A binder for this ribosome-binding factor A, from an unclassified Candidatus Omnitrophota bacterium, faces a site of mixed chemistry. Leucines and a phenylalanine offer greasy surface, but lie among polar side chains and backbone groups that are costly to strip of water unless given new partners. The binder here was a nanobody. All structures and binding effects were computed, and none was measured.

Target sequence: MGRIDRVNQEVKKEVSRVIFQELSDPRLSLVTITSVDVSRDLRNAKIKFSVLGEEKQIQAAQNALNSARGLIRKFVGKNVRMRYTPEINFEYDQSLASSARIDQTLQEIDDERQEDHSGNKEE

Starting nanobody: QVQLQESGGGLVQAGGSLRLSCVASGRIDSKWAMVWFRQAPGKERKFVAAIRGGVITLAESVKGRFTISRDNAKNTVHLQMNSLKPEDTAVYYCHSLLQEYLIDYWGKGTQVTVSS

This is the structural model for those sequences.
């Protein structure tokens, strides 16, 4: 269980890094990689993304990711230790990315509130 | 932690202009996307404009009328709204997002009302 989860996180970090540090495509500037699911045989990676924008920006981002797939795969193979470098497929994440980001923000607030919130739990 | 405060909303006649500002309490550098959303009564919150590292995206409905800019010295993002229409009436929300870490913050909103 821990091995594939670590692979997923390493691929996610590397894909995100490549998008923001190696690719200078403005269609990708507002893209967020939300999840990575690498198959257990390491042959395929489903990578989900969200986009700040409307349907046109989503389609433009999908097209840009598809066009950069080979280059992104090259960086993943170079910088992530795996027996095989998976084929990479990008899919728009239809879940509410704002909800996921809100949950992370609330987790940070909860951590701070656990230290500060001795007076507010009465209700 | 980052708190966002919008200002500059108000009542304006159609064809007029307003300039919205969003001030961040913490340091927000060029890696942060700064975003404007708006929500009309009874409608879903909709994307208006975003800026990250000098790259700008505008909703099609505001293209040519709205511009977004960033003032690093004041830790502020602006939305310049020209040629305002009644359909631009909404609460405008500032949103900041650090995409690599999925960290985001929302402002409380500022009301914009465009009368005919």
């Amino acid at each position: 269980m821990g091995r594939i989860d670590r692979v997923n996180q390493e691929v996610k970090k590397e894909v995100s890094r490549v998008i923001f540090q190696e690719l200078s495509d403005p269609r990708l500037s507002l893209v967020t990689i939300t999840s990575v699911d690498v198959s257990r045989d390491l042959r395929n990676a489903k990578i989900k993304f969200s986009v700040l924008g409307e349907e046109k920006q989503i389609q433009a981002a999908q097209n840009a990711l598809n066009s950069a797939r080979g280059l992104i795969r090259k960086f993943v193979g170079k910088n992530v230790r795996m027996r095989y470098t998976p084929e990479i497929n990008f899919e728009y994440d239809q879940s509410l990315a704002s909800s996921a980001r809100i949950d992370q923000t609330l987790q940070e607030i909860d951590d701070e509130r656990q230290e500060d919130h001795s007076g507010n739990k009465e209700e | 932690q980052v708190q966002l405060q919008e200002s500059g909303g108000g009542l304006v006649q159609a064809g007029g202009s307003l300039r919205l500002s969003c001030v961040a309490s913490g340091r927000i550098d060029s890696k942060w996307a700064m975003v404007w959303f708006r929500q009309a009564p009874g409608k879903e919150r909709k994307f208006v404009a975003a800026i990250r590292g000098g790259v700008i995206t505008l909703a099609e409905s505001v293209k040519g009328r709205f511009t977004i800019s960033r003032d690093n010295a004041k830790n502020t993002v602006h939305l310049q709204m020209n040629s305002l229409k009644p359909e631009d009436t909404a609460v405008y929300y500032c949103h900041s997002l650090l995409q690599e870490y999925l960290i985001d913050y929302w402002g409380k909103g500022t009301q914009v009302t465009v009368s005919s």

Residues are numbered sequentially along each chain, without an antibody numbering scheme. Edits always refer to the nanobody, and each variant was made from, and compared with, the best design so far.

## Variant 1: position 102

L102N, in CDR3, greatly improved the modelled interface and was kept. Leucine had rested against the target's Thr32; in a shifted pose, asparagine only brushed Lys12, Thr32 and Ile33. An amide may suit this partly polar edge better, though such light contacts hardly explain the gain.

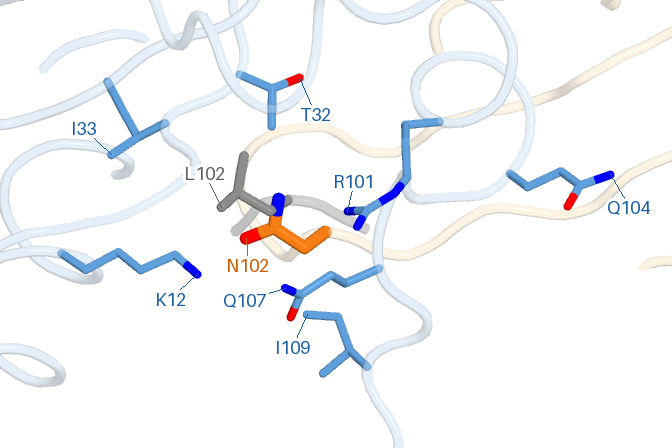
L102N near the target's Lys12, Thr32 and Ile33, with the old side chain gray, the new one orange and target residues blue. The close-ups each come from a single predicted structure, whose polar contacts are dashed; the text follows the consensus of the predictions, so the two can differ.

## Variant 2: position 99

Q99P, also in CDR3, was expected to hurt severely. Glutamine had packed against the target's Phe20 and Leu30 and hydrogen-bonded to the backbone of Ser29, Leu30 and Val31. Proline has no donor for such bonds, which may be why no reliable binding pose emerged.

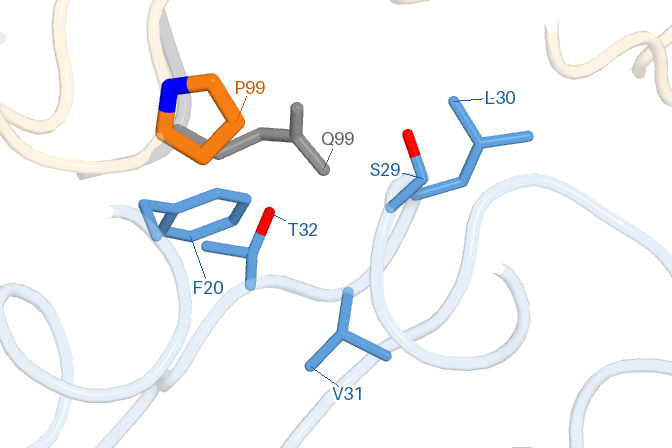
Q99P beside the target's Phe20 and Ser29 to Thr32.

## Variant 3: position 97

With L97F, the modelled interface deteriorated sharply. This CDR3 leucine had leaned on the target's Leu52, and the variant could not be placed with confidence. Both side chains are hydrophobic, so greasiness alone was evidently insufficient.

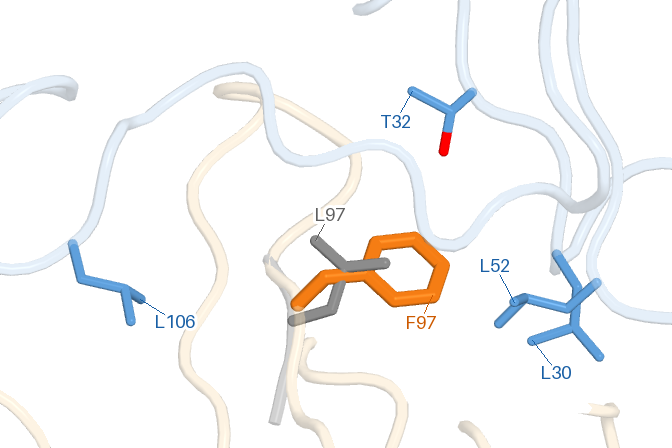
L97F near the target's Leu30, Thr32 and Leu52.

## Variant 4: positions 52 and 97

R52L/L97S was predicted to hurt badly, leaving no dependable pose. Arg52, in CDR2, had packed against the target's Phe20 and hydrogen-bonded to Ser29. Leucine lacks its polar tip, while serine at 97 offers little to the target's Leu52. Either loss could have been responsible.

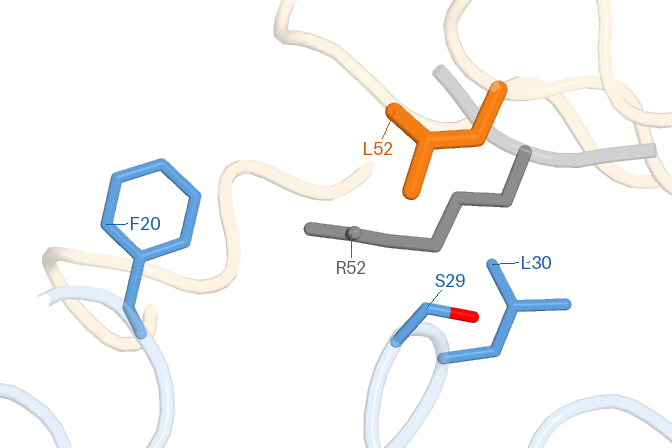
R52L beside the target's Phe20, Ser29 and Leu30.

## Variant 5: positions 27 and 52

The modelled interface deteriorated with R27N/R52N. Position 27, in CDR1, had no steady contact before or after. Asn52 bonded to the backbone of the target's Ser29 but lacked arginine's packing on Phe20. As the pose moved, the binder's Lys31 reached Phe20 and its Gln99 lost hold of Leu30. Arginine's reach may matter, although the edits were not separated.

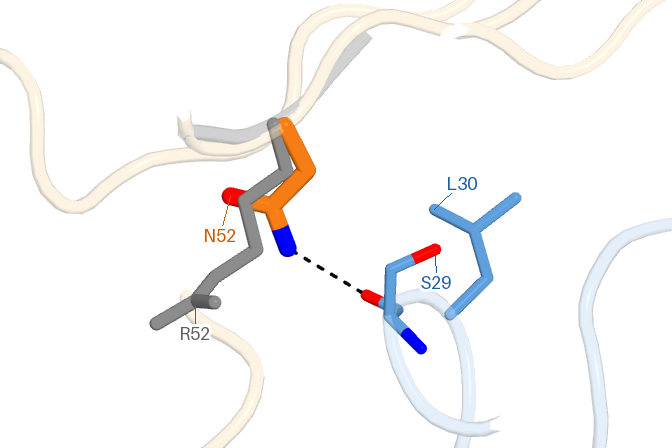
R52N next to the target's Ser29 and Leu30.

## Variant 6: positions 97 and 103

L97F/I103D was expected to hurt considerably. Leu97 had touched the target's Leu52, whereas Ile103 in CDR3 had no steady partner. The resulting pose was uncertain, as with L97F alone, so aspartate brought no evident rescue.

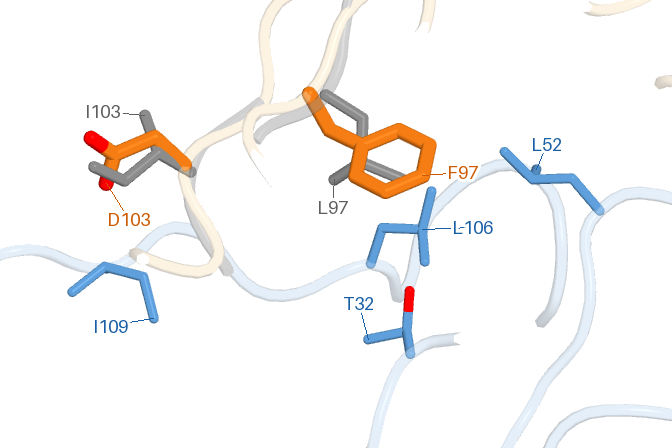
L97F/I103D near the target's Thr32, Leu52, Leu106 and Ile109.

## Variant 7: positions 54 and 104

G54T/D104E improved the modelled interface, and both edits were carried forward. Neither position, in CDR2 and CDR3 respectively, held a steady target contact before or after. The pose shifted, perhaps through altered loop shape, but the contacts did not explain the benefit.

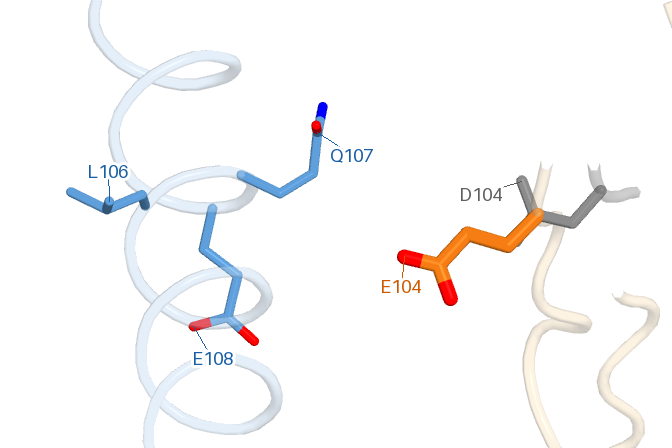
D104E near the target's Leu106, Gln107 and Glu108.

## Variant 8: positions 97 and 102

For L97Y/N102S, the expected harm was large, and no convincing pose was found. Tyrosine replaced the leucine that met the target's Leu52. Asn102 had by now formed a hydrogen bond to the backbone of the target's Ile33, which serine may be too short to reach. The two effects could not be disentangled.

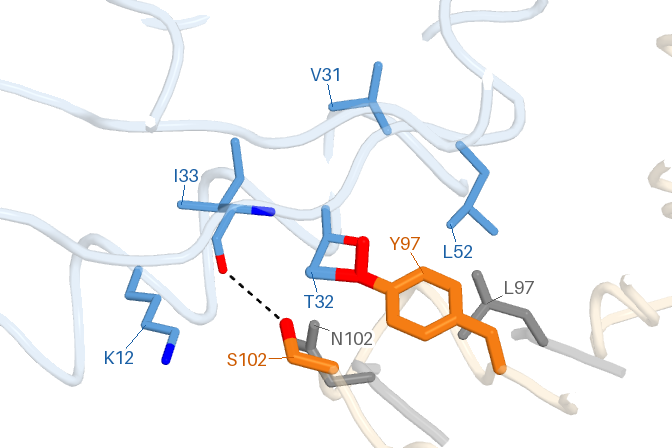
L97Y/N102S near the target's Lys12, Thr32, Ile33 and Leu52.

## Variant 9: positions 28 and 99

I28L/Q99P made the modelled interface deteriorate markedly. Position 28, in CDR1, remained without a steady contact. Gln99 had gripped the target's Ser29 to Thr32 stretch through packing and backbone hydrogen bonds, but proline retained only the Phe20 contact. The shifted pose also separated the binder's Val35 from the target's Leu52.

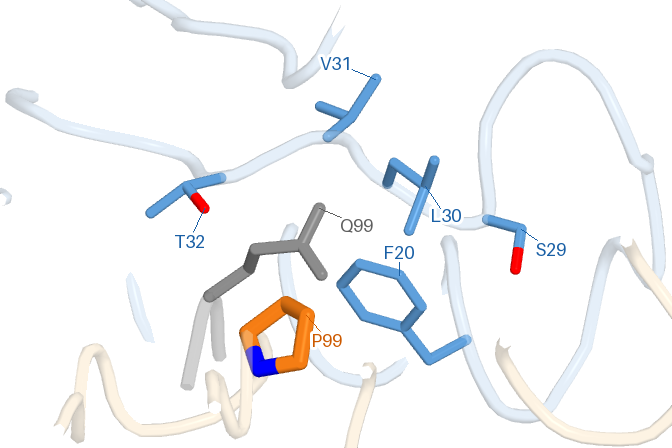
Q99P alongside the target's Phe20, Ser29, Leu30, Val31 and Thr32.

## Variant 10: position 99

Q99P alone, on the current background, was expected to hurt greatly. Again proline touched only the target's Phe20, forfeiting glutamine's bonds to the Ser29 to Val31 backbone. The preceding setback therefore did not require I28L.

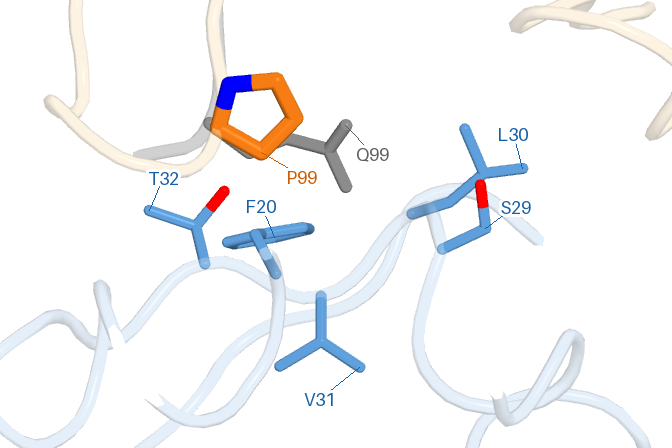
Q99P facing the target's Phe20 and Ser29 to Thr32.

## Variant 11: positions 57 and 99

T57V/Q99P was expected to help, and the pair was adopted. Proline still touched only the target's Phe20. In CDR2, Thr57 had packed against the target's Gln57, and valine reached Leu30 as well. In the shifted pose, the binder's Arg52 gained a bond to the Ser29 backbone and its Asn102 packed on Thr32.

Only T57V distinguished this variant from the previous one, so it made the difference when proline was present. Exchanging a hydroxyl for a methyl plausibly gave the target's Leu30 a better neighbour. Whether proline itself contributed remained unknown.

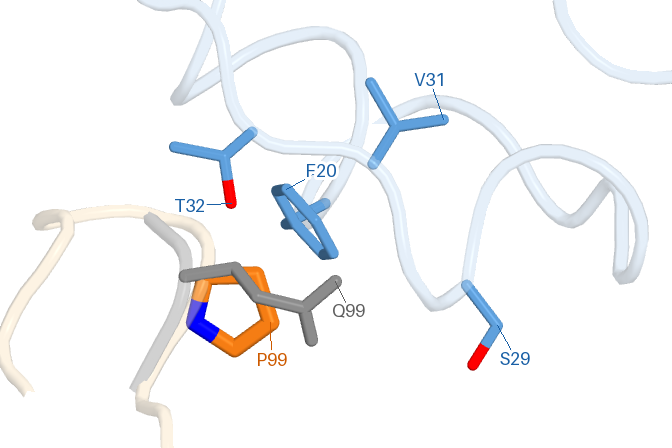
Q99P near the target's Phe20, Ser29, Val31 and Thr32.

## Variant 12: positions 57 and 104

The modelled interface deteriorated steeply under V57T/E104D, which restored two original residues. Threonine kept the contact with the target's Gln57 but lost Leu30, while Asp104 merely grazed the target's Gln104. The binder's Val35 also left Leu52. This supported a role for Val57, though the second edit may have shared the blame.

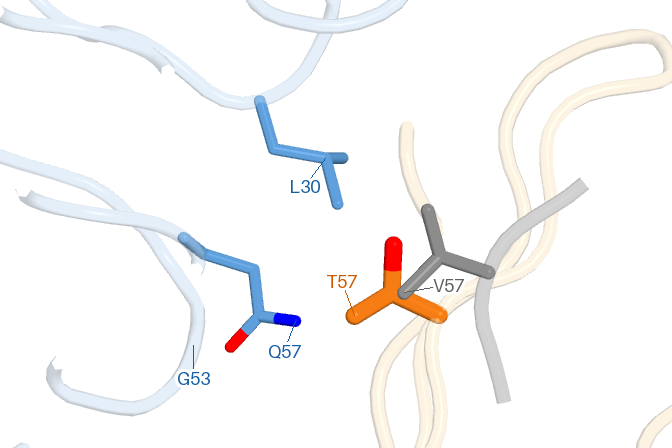
V57T beside the target's Leu30, Gly53 and Gln57.

## Variant 13: positions 53 and 100

G53L/E100R left the modelled interface about as good as before and was not retained. Position 53, in CDR2, made no steady contact either way. Glu100, in CDR3, had packed on the target's Ser16 and Phe20 and hydrogen-bonded to Gln21. Arginine lost that bond but lay against all three and Arg17, suggesting that a long side chain matters more here than its charge.

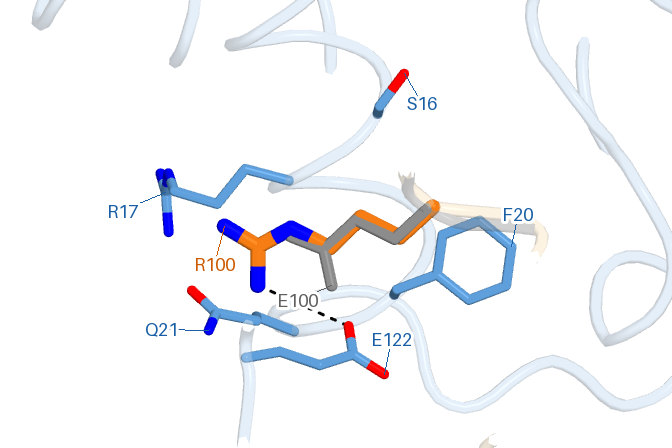
E100R along the target's Ser16, Arg17, Phe20 and Gln21.

## Variant 14: positions 50 and 102

A50K/N102V was expected to hurt heavily, and its pose could not be established. Ala50, in CDR2, had just grazed the target's Leu30, and Asn102 had rested on Thr32. Lysine may have crowded a hydrophobic spot with a charge, or valine may have suited the polar edge poorly.

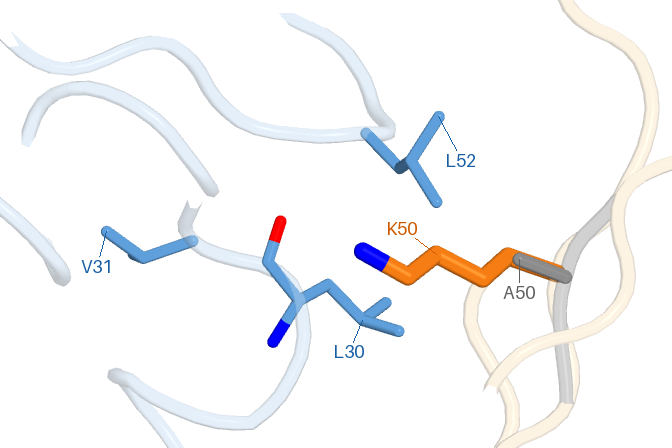
A50K near the target's Leu30, Val31 and Leu52.

## Variant 15: position 99

P99H brought a large deterioration in the modelled interface. Histidine kept proline's contact with the target's Phe20 and added Val31 as the pose moved, without recovering glutamine's hydrogen bonds. Extra contact was no guarantee of benefit, and the cause of the loss was unclear.

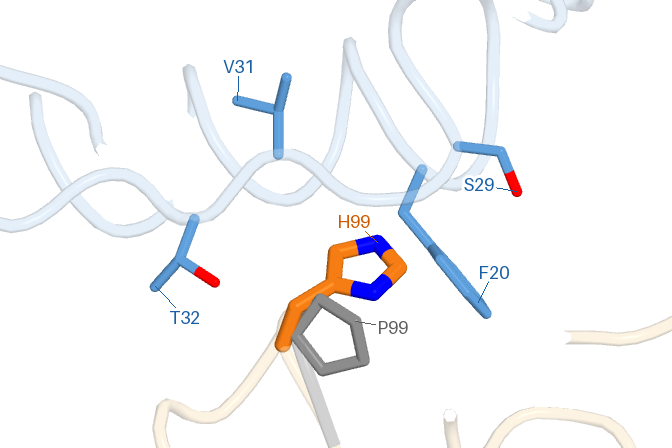
P99H beside the target's Phe20, Ser29, Val31 and Thr32.

## Variant 16: position 97

L97W was expected neither to help nor to hurt appreciably, so leucine stayed. Tryptophan extended the contact from the target's Leu52 to Leu30 and Thr32, and the binder's Pro99 gained a backbone hydrogen bond to Thr32 in an adjusted pose. Tolerance of so large a ring argued against a simple size limit at 97, although the background had changed since phenylalanine and tyrosine were tried.

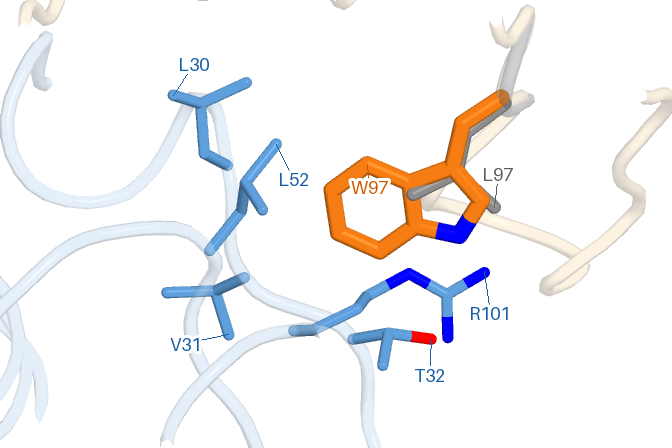
L97W against the target's Leu30, Thr32 and Leu52.

## Variant 17: positions 50 and 104

With A50G/E104Q, the modelled interface deteriorated. Glycine gave up alanine's light touch on the target's Leu30, and position 104 had no steady partner in either form. The pose shifted, parting the binder's Val35 from Leu52. Looser hydrophobic packing was a possible cause, but neither edit was isolated.

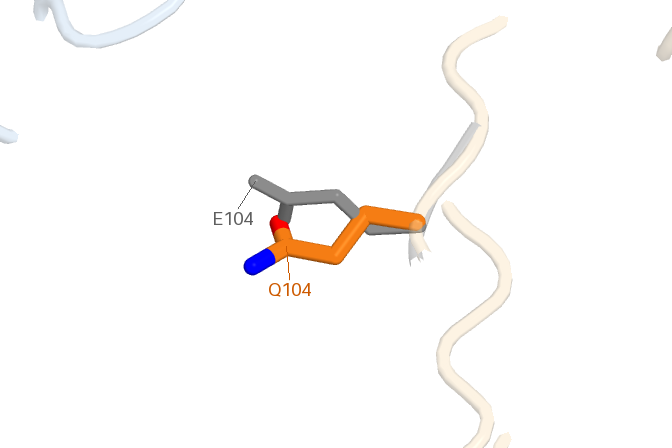
E104Q, with no target residue close enough to be drawn.

## What the target wants

The best design overall was variant 11, carrying G54T/T57V/Q99P/L102N/D104E. Its modelled interface was confidently placed and greatly improved over the start.

Final nanobody: QVQLQESGGGLVQAGGSLRLSCVASGRIDSKWAMVWFRQAPGKERKFVAAIRGTVIVLAESVKGRFTISRDNAKNTVHLQMNSLKPEDTAVYYCHSLLPEYNIEYWGKGTQVTVSS

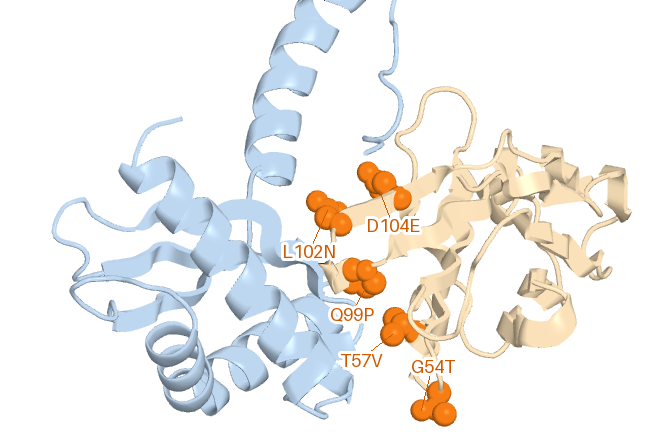
The final complex, with the target pale blue, the binder pale orange and side chains that differ from the start as orange spheres.

The predictions favor hydrophobic cover for the target's Leu52, supplied by the binder's Val35, Phe37, Phe47 and Leu97, and for its Leu30, met by Val57. They favor a long, hydrogen-bonding side chain at binder position 52, where arginine joined packing on Phe20 and Leu30 with bonds to Ser29. Position 100 accepted a long residue of either charge beside Phe20, and asparagine was preferred to leucine at 102, near Thr32. The binder's Val55 against Pro26 and Ser29, and its Glu60 in a salt bridge with Lys56, also contributed contacts but were never varied.

At binder position 99, the predictions favor glutamine's bonds to the target backbone, or proline accompanied by Val57. They disfavor proline with Thr57, histidine at 99 and phenylalanine at 97. On the weaker evidence of paired edits, they also discourage replacing Arg52, Ala50 or Glu104, or putting serine or tyrosine at 97.